# Side-chain variants of a minibinder against the GlcT PRD domain

The target is a PRD domain of *Staphylococcus epidermidis* GlcT: LGEDHVVQAVIESVNIINESGLITDDKNLVVALTDHIIYAYKRLKQHQMITNPFVIETKHLYSNAYNVARKVIDKLNKTLDVHFPEDEIGFIALHIASNSEKLSIH

The starting binder has 69 residues and three helices: SGLTVPELVAEAFRVNDEVGAGPNPPMQREAAAGKKVVVDLAKKADDPPAALERLIPRLRPFLEEVRRQ

Modelled complex:
């Protein structure tokens, strides 16, 4: 059903984040991102999205992490053949920012 | 550790499947993320207590929604 599909999507996501230079090969981020993507994909397939009320604020506060998160979501949509809402860009950005203490000031 | 990114991802995926409910309930991770946004926004504000007063009412319905999932 896409276990390899999801694993590949997460690996591609980590590569995108590493290429950004904001945070590189952070094990806590990789674990958090893997868990988040697995669950977010299951929720999307079940039509049970969670609203992120702080997307606009996150984009402003963590603009660099948000731009990287947009690239991650674009790749996830392509690899998993789905359409994640912008709310998920916000959550991915928060995972990047929360694991990048050096880069919390954006 | 000596695990590569693909190996670490595969291990995290395997643990998630093994426990059946996921390693961290979505409510805990998403709730923590929402709380962190509010704290971080308040820290950057000119008046953090006033910022919290404006942000907490938006956080509550989010936490309730996450709890229902």
């Amino acid at each position: 059903l896409g276990e390899d599909h999801v694993v590949q999507a997460v690996i591609e996501s980590v590569n995108i984040i590493n290429e950004s230079g904001l945070i590189t090969d952070d094990k806590n981020l990789v674990v958090a991102l893997t868990d988040h993507i697995i669950y977010a994909y299951k929720r999307l397939k079940q039509h049970q999205m969670i609203t992120n009320p702080f997307v606009i604020e996150t984009k402003h506060l963590y603009s660099n992490a948000y731009n990287v998160a947009r690239k991650v979501i674009d790749k996830l949509n392509k690899t998993l053949d789905v359409h994640f809402p912008e709310d998920e860009i916000g959550f991915i950005a928060l995972h990047i920012a929360s694991n990048s203490e050096k880069l919390s000031i954006h | 550790s000596g695990l590569t990114v693909p190996e670490l991802v595969a291990e995290a995926f395997r643990v998630n499947d093994e426990v059946g409910a996921g390693p961290n309930p979505p409510m805990q991770r998403e709730a923590a993320a929402g709380k962190k946004v509010v704290v971080d926004l308040a820290k950057k504000a000119d008046d953090p207590p006033a910022a919290l007063e404006r942000l907490i009412p938006r956080l509550r319905p989010f936490l309730e929604e996450v709890r229902r999932q």

The site has polar flanks around a hydrophobic middle. On one side, the target presents Asp35, His36, Tyr39 and Arg43 along a helix. A loop carrying Ile50, Thr51 and Pro53 leads to Phe54, with Phe91 and Leu94 adding nonpolar surface. Target Glu57, Leu61, Tyr62, Ser98, Ile105 and His106 make up the other flank.

All structures and binding effects described here are computed, and none is measured. Each round applies mutations to the incumbent, the best binder so far.

## 1. Ser1Asp, Pro23His and Val37Tyr

Ser1Asp, Pro23His and Val37Tyr together leave predicted binding as poor as at the start. Two loop positions take polar side chains, and helix 2 gains a large aromatic ring. Neither binder docks reliably, so there are no contacts to compare, and the start remains the incumbent.

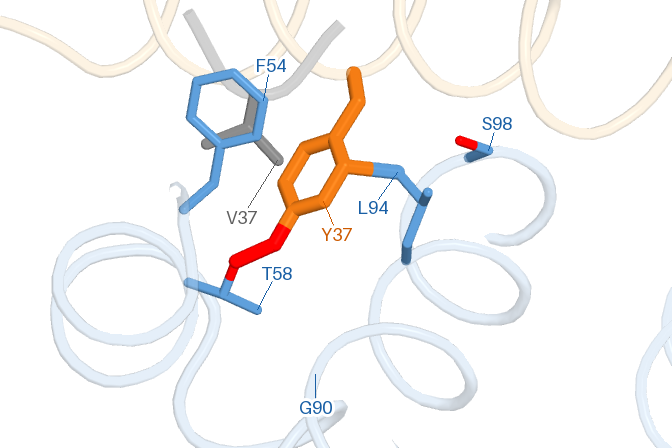
Val37Tyr, with the old side chain in gray, the new one in orange, and target Phe54, Thr58, Gly90, Leu94 and Ser98 in blue. The close-ups each come from a single predicted structure, whose polar contacts are dashed; some don't hold up in repeat predictions, and the text doesn't count them.

## 2. Pro26Asp

With Pro26Asp alone, the modelled interaction gets no stronger. Aspartate generally suits the beginning of a helix, as here in helix 2, but the binder's placement stays uncertain. The mutation is not kept.

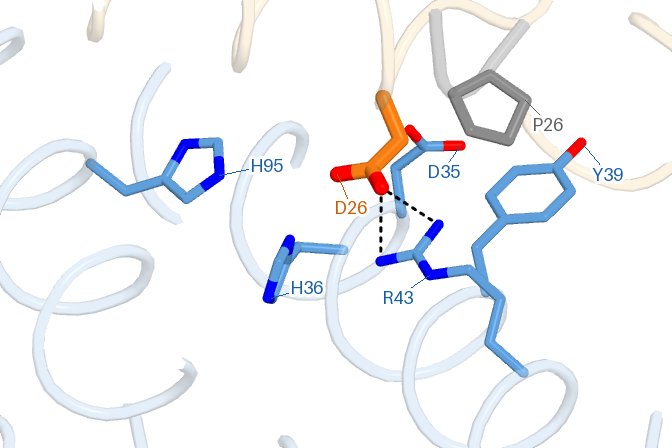
Pro26Asp with target Asp35, His36, Tyr39, Arg43 and His95.

## 3. Pro6Trp, Val9Gln and Leu55Gly

Combining Pro6Trp, Val9Gln and Leu55Gly makes no difference to the calculation. Helix 1 acquires an indole and an amide, while helix 3 gives up a leucine for flexible glycine. No dependable binding mode emerges, and the start stands.

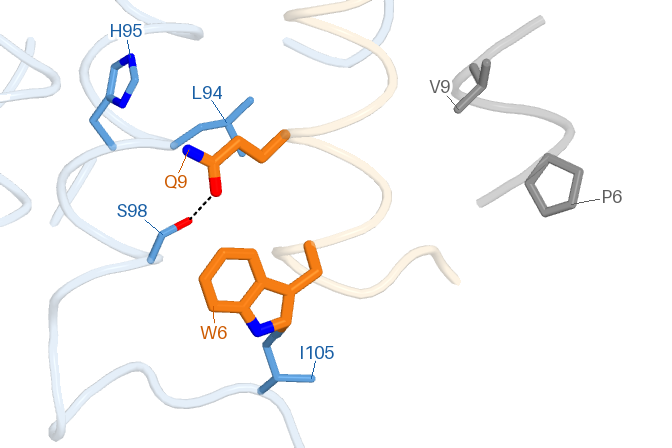
Val9Gln and Pro6Trp with target Leu94, His95, Ser98 and Ile105, the old binder superposed on the new pose.

## 4. Val9Phe

Val9Phe is computed to be neutral. An aromatic ring at this helix 1 position settles the docking no better than the variant containing glutamine does, so valine stays.

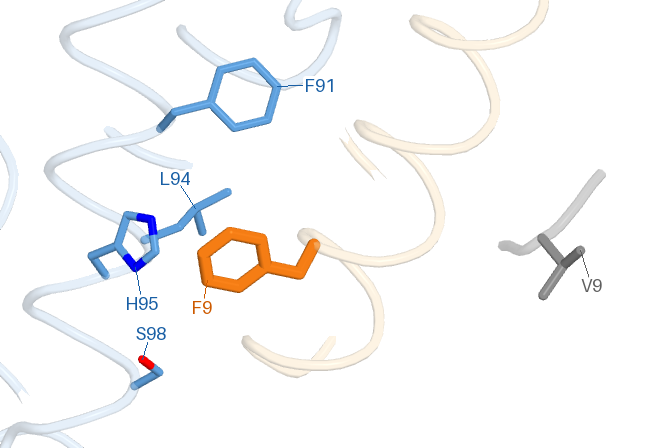
Val9Phe with target Phe91, Leu94, His95 and Ser98, the old binder overlaid on the new pose.

## 5. Leu41Asp

After Leu41Asp, predicted binding is equally poor, and the incumbent is unchanged. Swapping a hydrophobic side chain in helix 2 for a carboxylate is chemically drastic, but a binder with no settled pose may have little to lose.

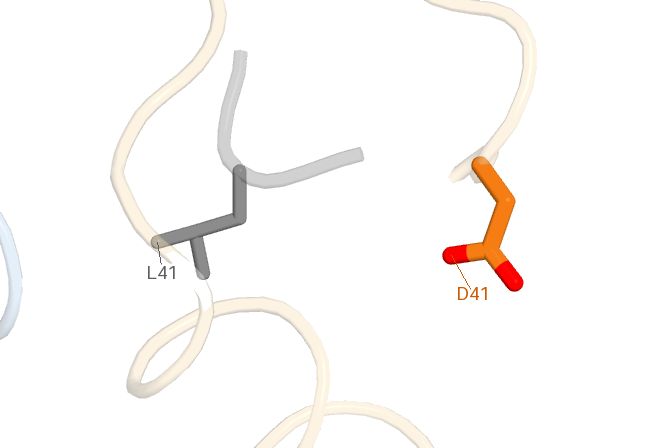
Leu41Asp, with the old binder fitted onto the new pose and no target residue near enough to draw.

## 6. Leu8Trp, Val38Asn and Arg58Asn

Leu8Trp, Val38Asn and Arg58Asn, one in each helix, are together neither favored nor disfavored by the calculation. They add bulk, replace a nonpolar group and remove a positive charge, respectively. The complex remains too uncertain to interpret, and none is retained.

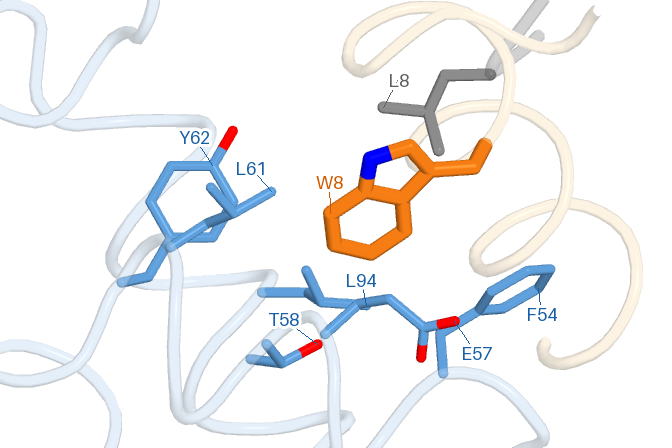
Leu8Trp with target Phe54, Glu57, Thr58, Leu61, Tyr62 and Leu94, the old binder superposed on the new pose.

## 7. Lys44His, Phe62Met and Gln69Ser

Lys44His, Phe62Met and Gln69Ser leave the modelled interaction just as weak. Helix 2 loses a long cationic side chain, helix 3 trades a ring for a flexible thioether, and the terminal residue shrinks. Docking is still unresolved, and the start carries on.

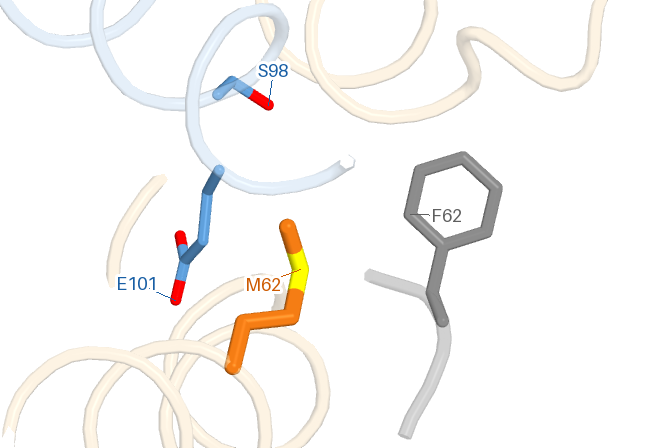
Phe62Met with target Ser98 and Glu101, the old binder overlaid on the new pose.

## 8. Arg58Leu

Arg58Leu brings no change in predicted binding and is dropped. Leucine should suit the backbone of helix 3, but without a trustworthy pose we cannot say what losing the charge does at the interface.

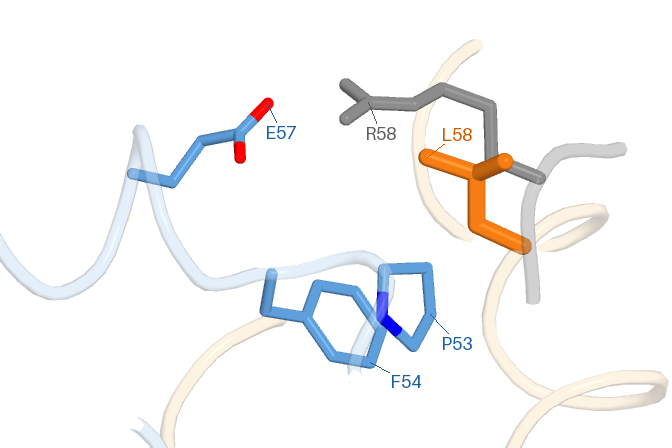
Arg58Leu with target Pro53, Phe54 and Glu57.

## 9. Arg29Asn, Glu30Gln and Leu41His

The set Arg29Asn, Glu30Gln and Leu41His is computed to be no more favorable than the start. Two opposite charges in helix 2 become amides, and a leucine farther along becomes polar. The binder still finds no well-defined position, so the set is discarded.

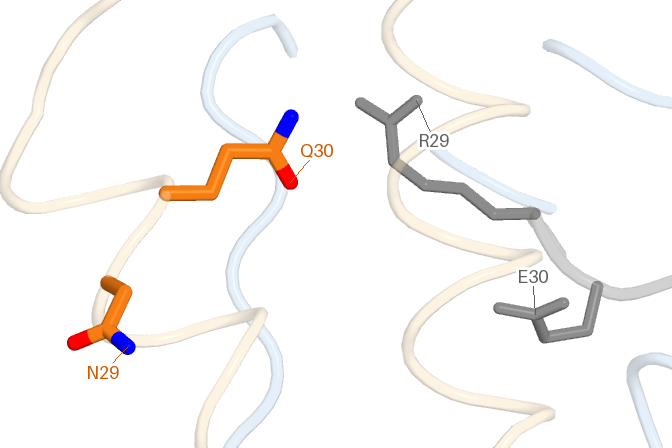
Glu30Gln and Arg29Asn, with the old binder fitted onto the new pose and no target residue within drawing range.

## 10. Pro23Gln, Pro26Ala and Arg58Gln

With Pro23Gln, Pro26Ala and Arg58Gln, predicted binding is slightly stronger, and this variant becomes the incumbent. Removing prolines before and within the first turn of helix 2 may let the backbone adjust, while helix 3 loses a charge. The pose is still unreliable, so contacts cannot explain the gain and no single mutation can claim it.

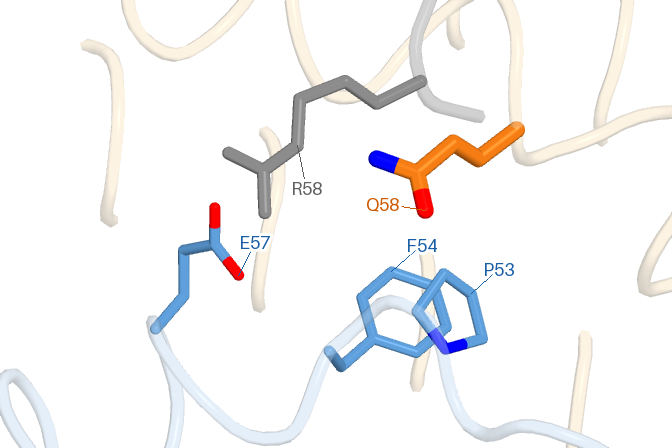
Arg58Gln with target Pro53, Phe54 and Glu57.

## 11. Asp40Trp

Asp40Trp is disfavored by the calculation, and aspartate stays. The indole may be too bulky for this spot on helix 2, or the carboxylate may be useful there. With neither complex firmly placed, both explanations are conjecture.

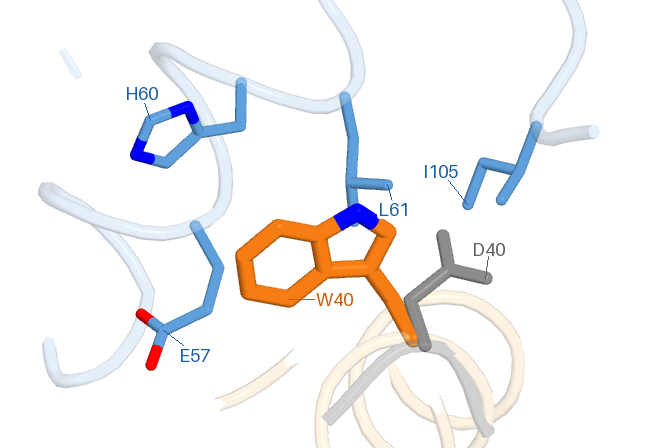
Asp40Trp with target Glu57, His60, Leu61 and Ile105, the old binder superposed on the new pose.

## 12. Phe62Ser

Phe62Ser leaves predicted binding about the same and is not adopted. Removing a large ring from helix 3 would often be costly, but docking is uncertain on both sides of this comparison. It says little about the ring's value in a formed interface.

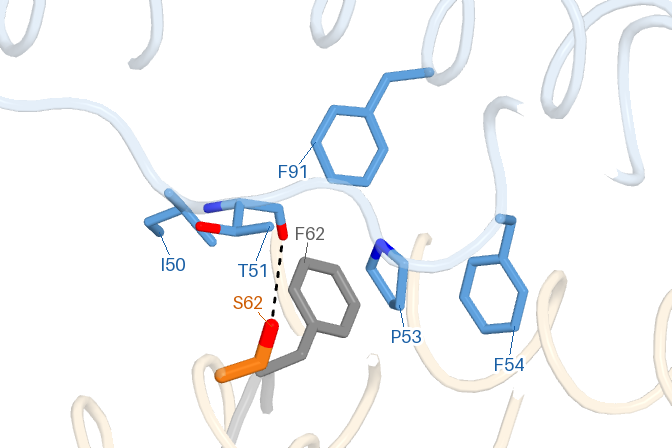
Phe62Ser with target Ile50, Thr51, Pro53, Phe54 and Phe91.

## 13. Glu65Gln

Glu65Gln makes the modelled interaction slightly stronger and joins the incumbent. The preceding design has no dependable pose, whereas binder Gln65, late in helix 3, now rests against target Ile50 and hydrogen-bonds to the backbone of target Thr51.

Glutamine has nearly the shape of glutamate, but it is neutral and can donate hydrogen bonds as well as accept them. That plausibly suits a loop offering exposed backbone beside a hydrophobic side chain.

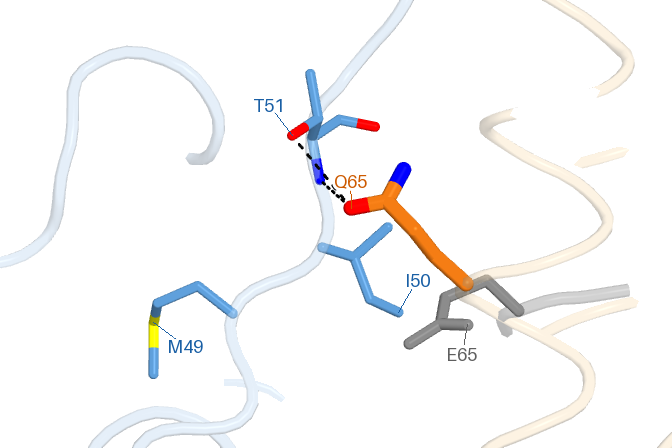
Glu65Gln with target Met49, Ile50 and Thr51.

## 14. Ala26Asp and Glu30Thr

When Ala26Asp and Glu30Thr are made together, predicted binding is far stronger, and both helix 2 mutations are carried forward. Binder Ala26 touches only target Tyr39. Aspartate keeps that contact, lies against target Asp35 and His36, hydrogen-bonds to that histidine and forms a salt bridge with target Arg43.

Binder Glu30 hydrogen-bonds to target His36 and His95; threonine gives up those bonds and sits against target Phe91. Elsewhere, binder Asn24 and Pro25 close onto target Tyr39, and binder Lys36 bonds to the backbone of target Ser98. Binder Val37 and Val66 lose contact with target Leu94 and Ile50, respectively.

A reasonable reading is that the acid moves to where it can engage both histidine and arginine, leaving a smaller, neutral residue beside the aromatic patch. The two effects cannot be separated. Asp26 brings no gain in round 2, so any benefit seems to depend on Thr30 or the other mutations now present.

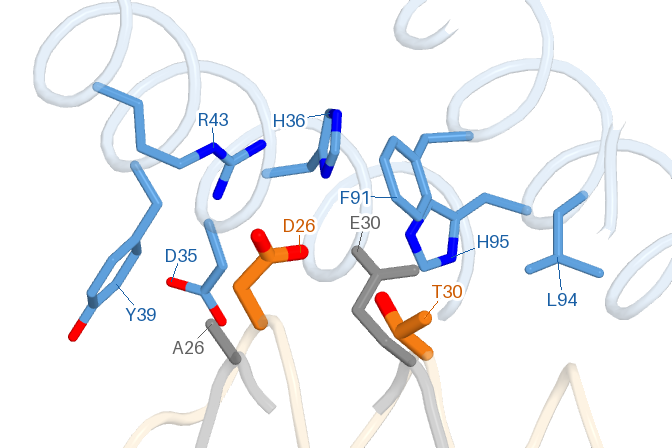
Ala26Asp and Glu30Thr with target Asp35, His36, Tyr39, Arg43, Phe91, Leu94 and His95.

## 15. Asn16Leu, Lys36Arg and Gln58Arg

Asn16Leu, Lys36Arg and Gln58Arg are jointly favored by the calculation, giving a new incumbent. In helix 1, Asn16 only grazes target Phe54, whereas leucine packs against the ring. In helix 2, Lys36 contacts target Ser98 and bonds to its backbone; arginine hydrogen-bonds to the same serine and leans on target His106.

In helix 3, Gln58 simply rests on target Pro53. The restored arginine keeps that packing, bonds to the proline's backbone and pairs with target Glu57. Binder Arg54 loses its own salt bridge to that glutamate, and binder Leu55 and Phe62 part from target Pro53 and Ile50, respectively.

Better hydrophobic coverage and the reach of the arginines could both contribute. Since Arg58 is removed in the slightly favorable round 10 and restored here, each time in company, its own effect is unresolved.

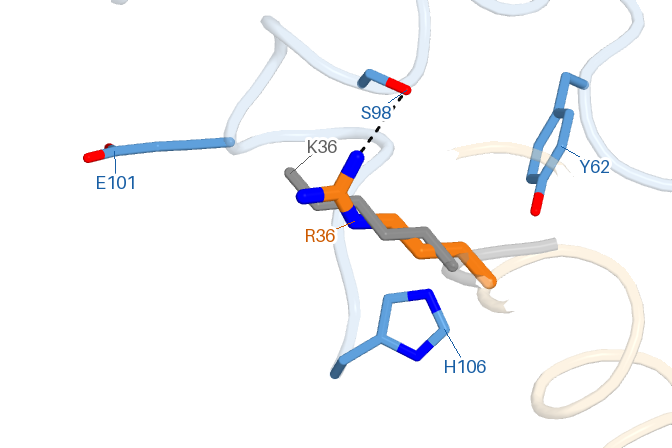
Lys36Arg with target Tyr62, Ser98, Glu101 and His106.

## 16. Val39Ser

Val39Ser is computed to be roughly neutral, so the incumbent keeps valine. Neither side chain at this helix 2 position makes a persistent contact with the target, which fits the outcome. Binder Arg36 trades its bond to target Ser98 for one to the backbone of target Ala97 and touches target Glu101, while binder Asp26 picks up contact with target Asp35. These shifts appear to matter little overall.

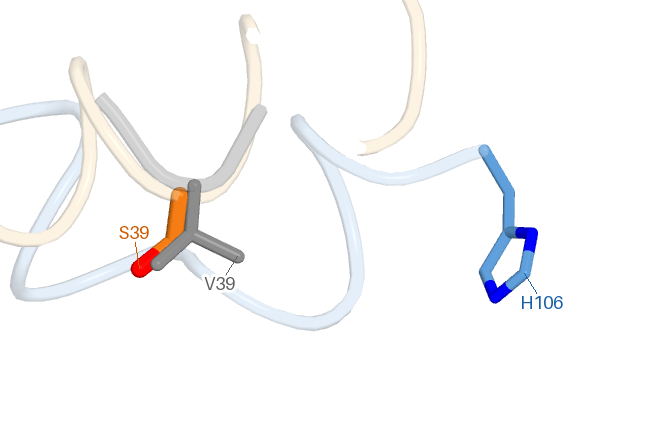
Val39Ser with target His106.

## 17. Lys44Ser and Arg58Val

Following Lys44Ser and Arg58Val, the modelled interaction gets weaker, and both are rejected. Lys44 in helix 2 lies against target Ile105, a contact the short serine does not maintain. Binder Val58 still touches target Pro53 but offers neither arginine's hydrogen bond to that backbone nor its salt bridge with target Glu57.

Binder Met27 and Asp40 also lose their packing with target Ile50 and Leu61, respectively. Binder Arg36 exchanges its bond to target Ser98 for backbone bonds at target Ala97, Ser98 and Ser100, apparently without making up the difference. Lost reach is a likely cause, though the cost cannot be divided between the two mutations.

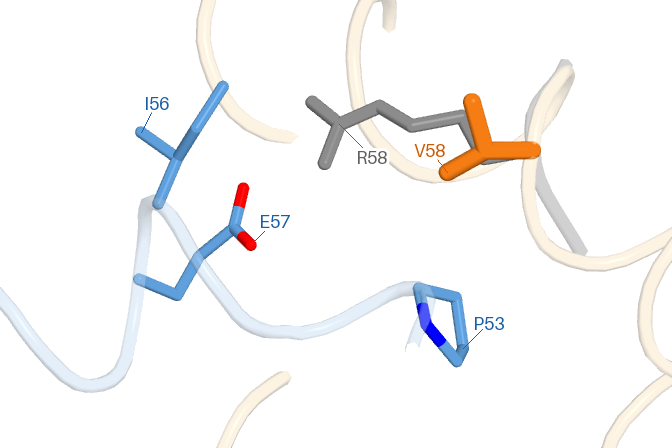
Arg58Val with target Pro53, Ile56 and Glu57.

## The best design and what the target asks for

The best of the series is the incumbent from round 15: SGLTVPELVAEAFRVLDEVGAGQNPDMQRTAAAGKRVVVDLAKKADDPPAALERLIPRLRPFLEQVRRQ

It differs from the start by Asn16Leu, Pro23Gln, Pro26Asp, Glu30Thr, Lys36Arg and Glu65Gln. Its predicted binding is far stronger, and its interface is modelled with confidence.

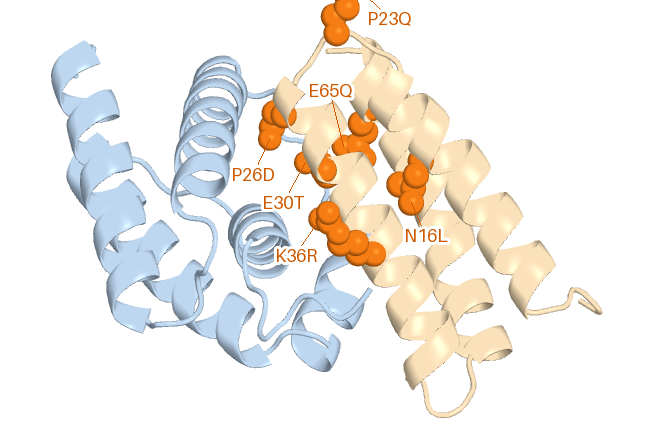
The whole final complex, with the target pale blue, the binder pale orange and side chains that differ from the start as orange spheres.

At the beginning of helix 2, the predictions favor a short acid at binder position 26, facing target His36 and Arg43, together with a small neutral residue at 30 against target Phe91. This pair gives the largest computed gain. Alongside it, binder Arg29 pairs with target Asp35, and binder Asn24 and Pro25 cover target Tyr39.

Across the middle, the favored model uses nonpolar side chains. Binder Leu16, Val37, Leu55 and Leu59 surround target Phe54, and binder Phe62 spans target Pro53 and Phe91. These roles rest on modelled contacts, since no round isolates them in a well-docked binder.

At the edges, the calculation prefers a neutral amide to an acid at binder position 65, beside target Ile50 and Thr51. This slight gain is the only one traced to a single mutation. The best model also places long, basic side chains at binder positions 36, 44 and 58, reaching target Ser98, Ile105 and Glu57, respectively, while binder Asp40 hydrogen-bonds to target Tyr62.

The predictions argue against tryptophan at binder position 40 and against shortening 44 and 58 together, whereas position 39 tolerates serine. Avoid reading the same tolerance into neutral results from a poorly docked binder, where the value of a side chain may stay hidden until the rest of the interface forms.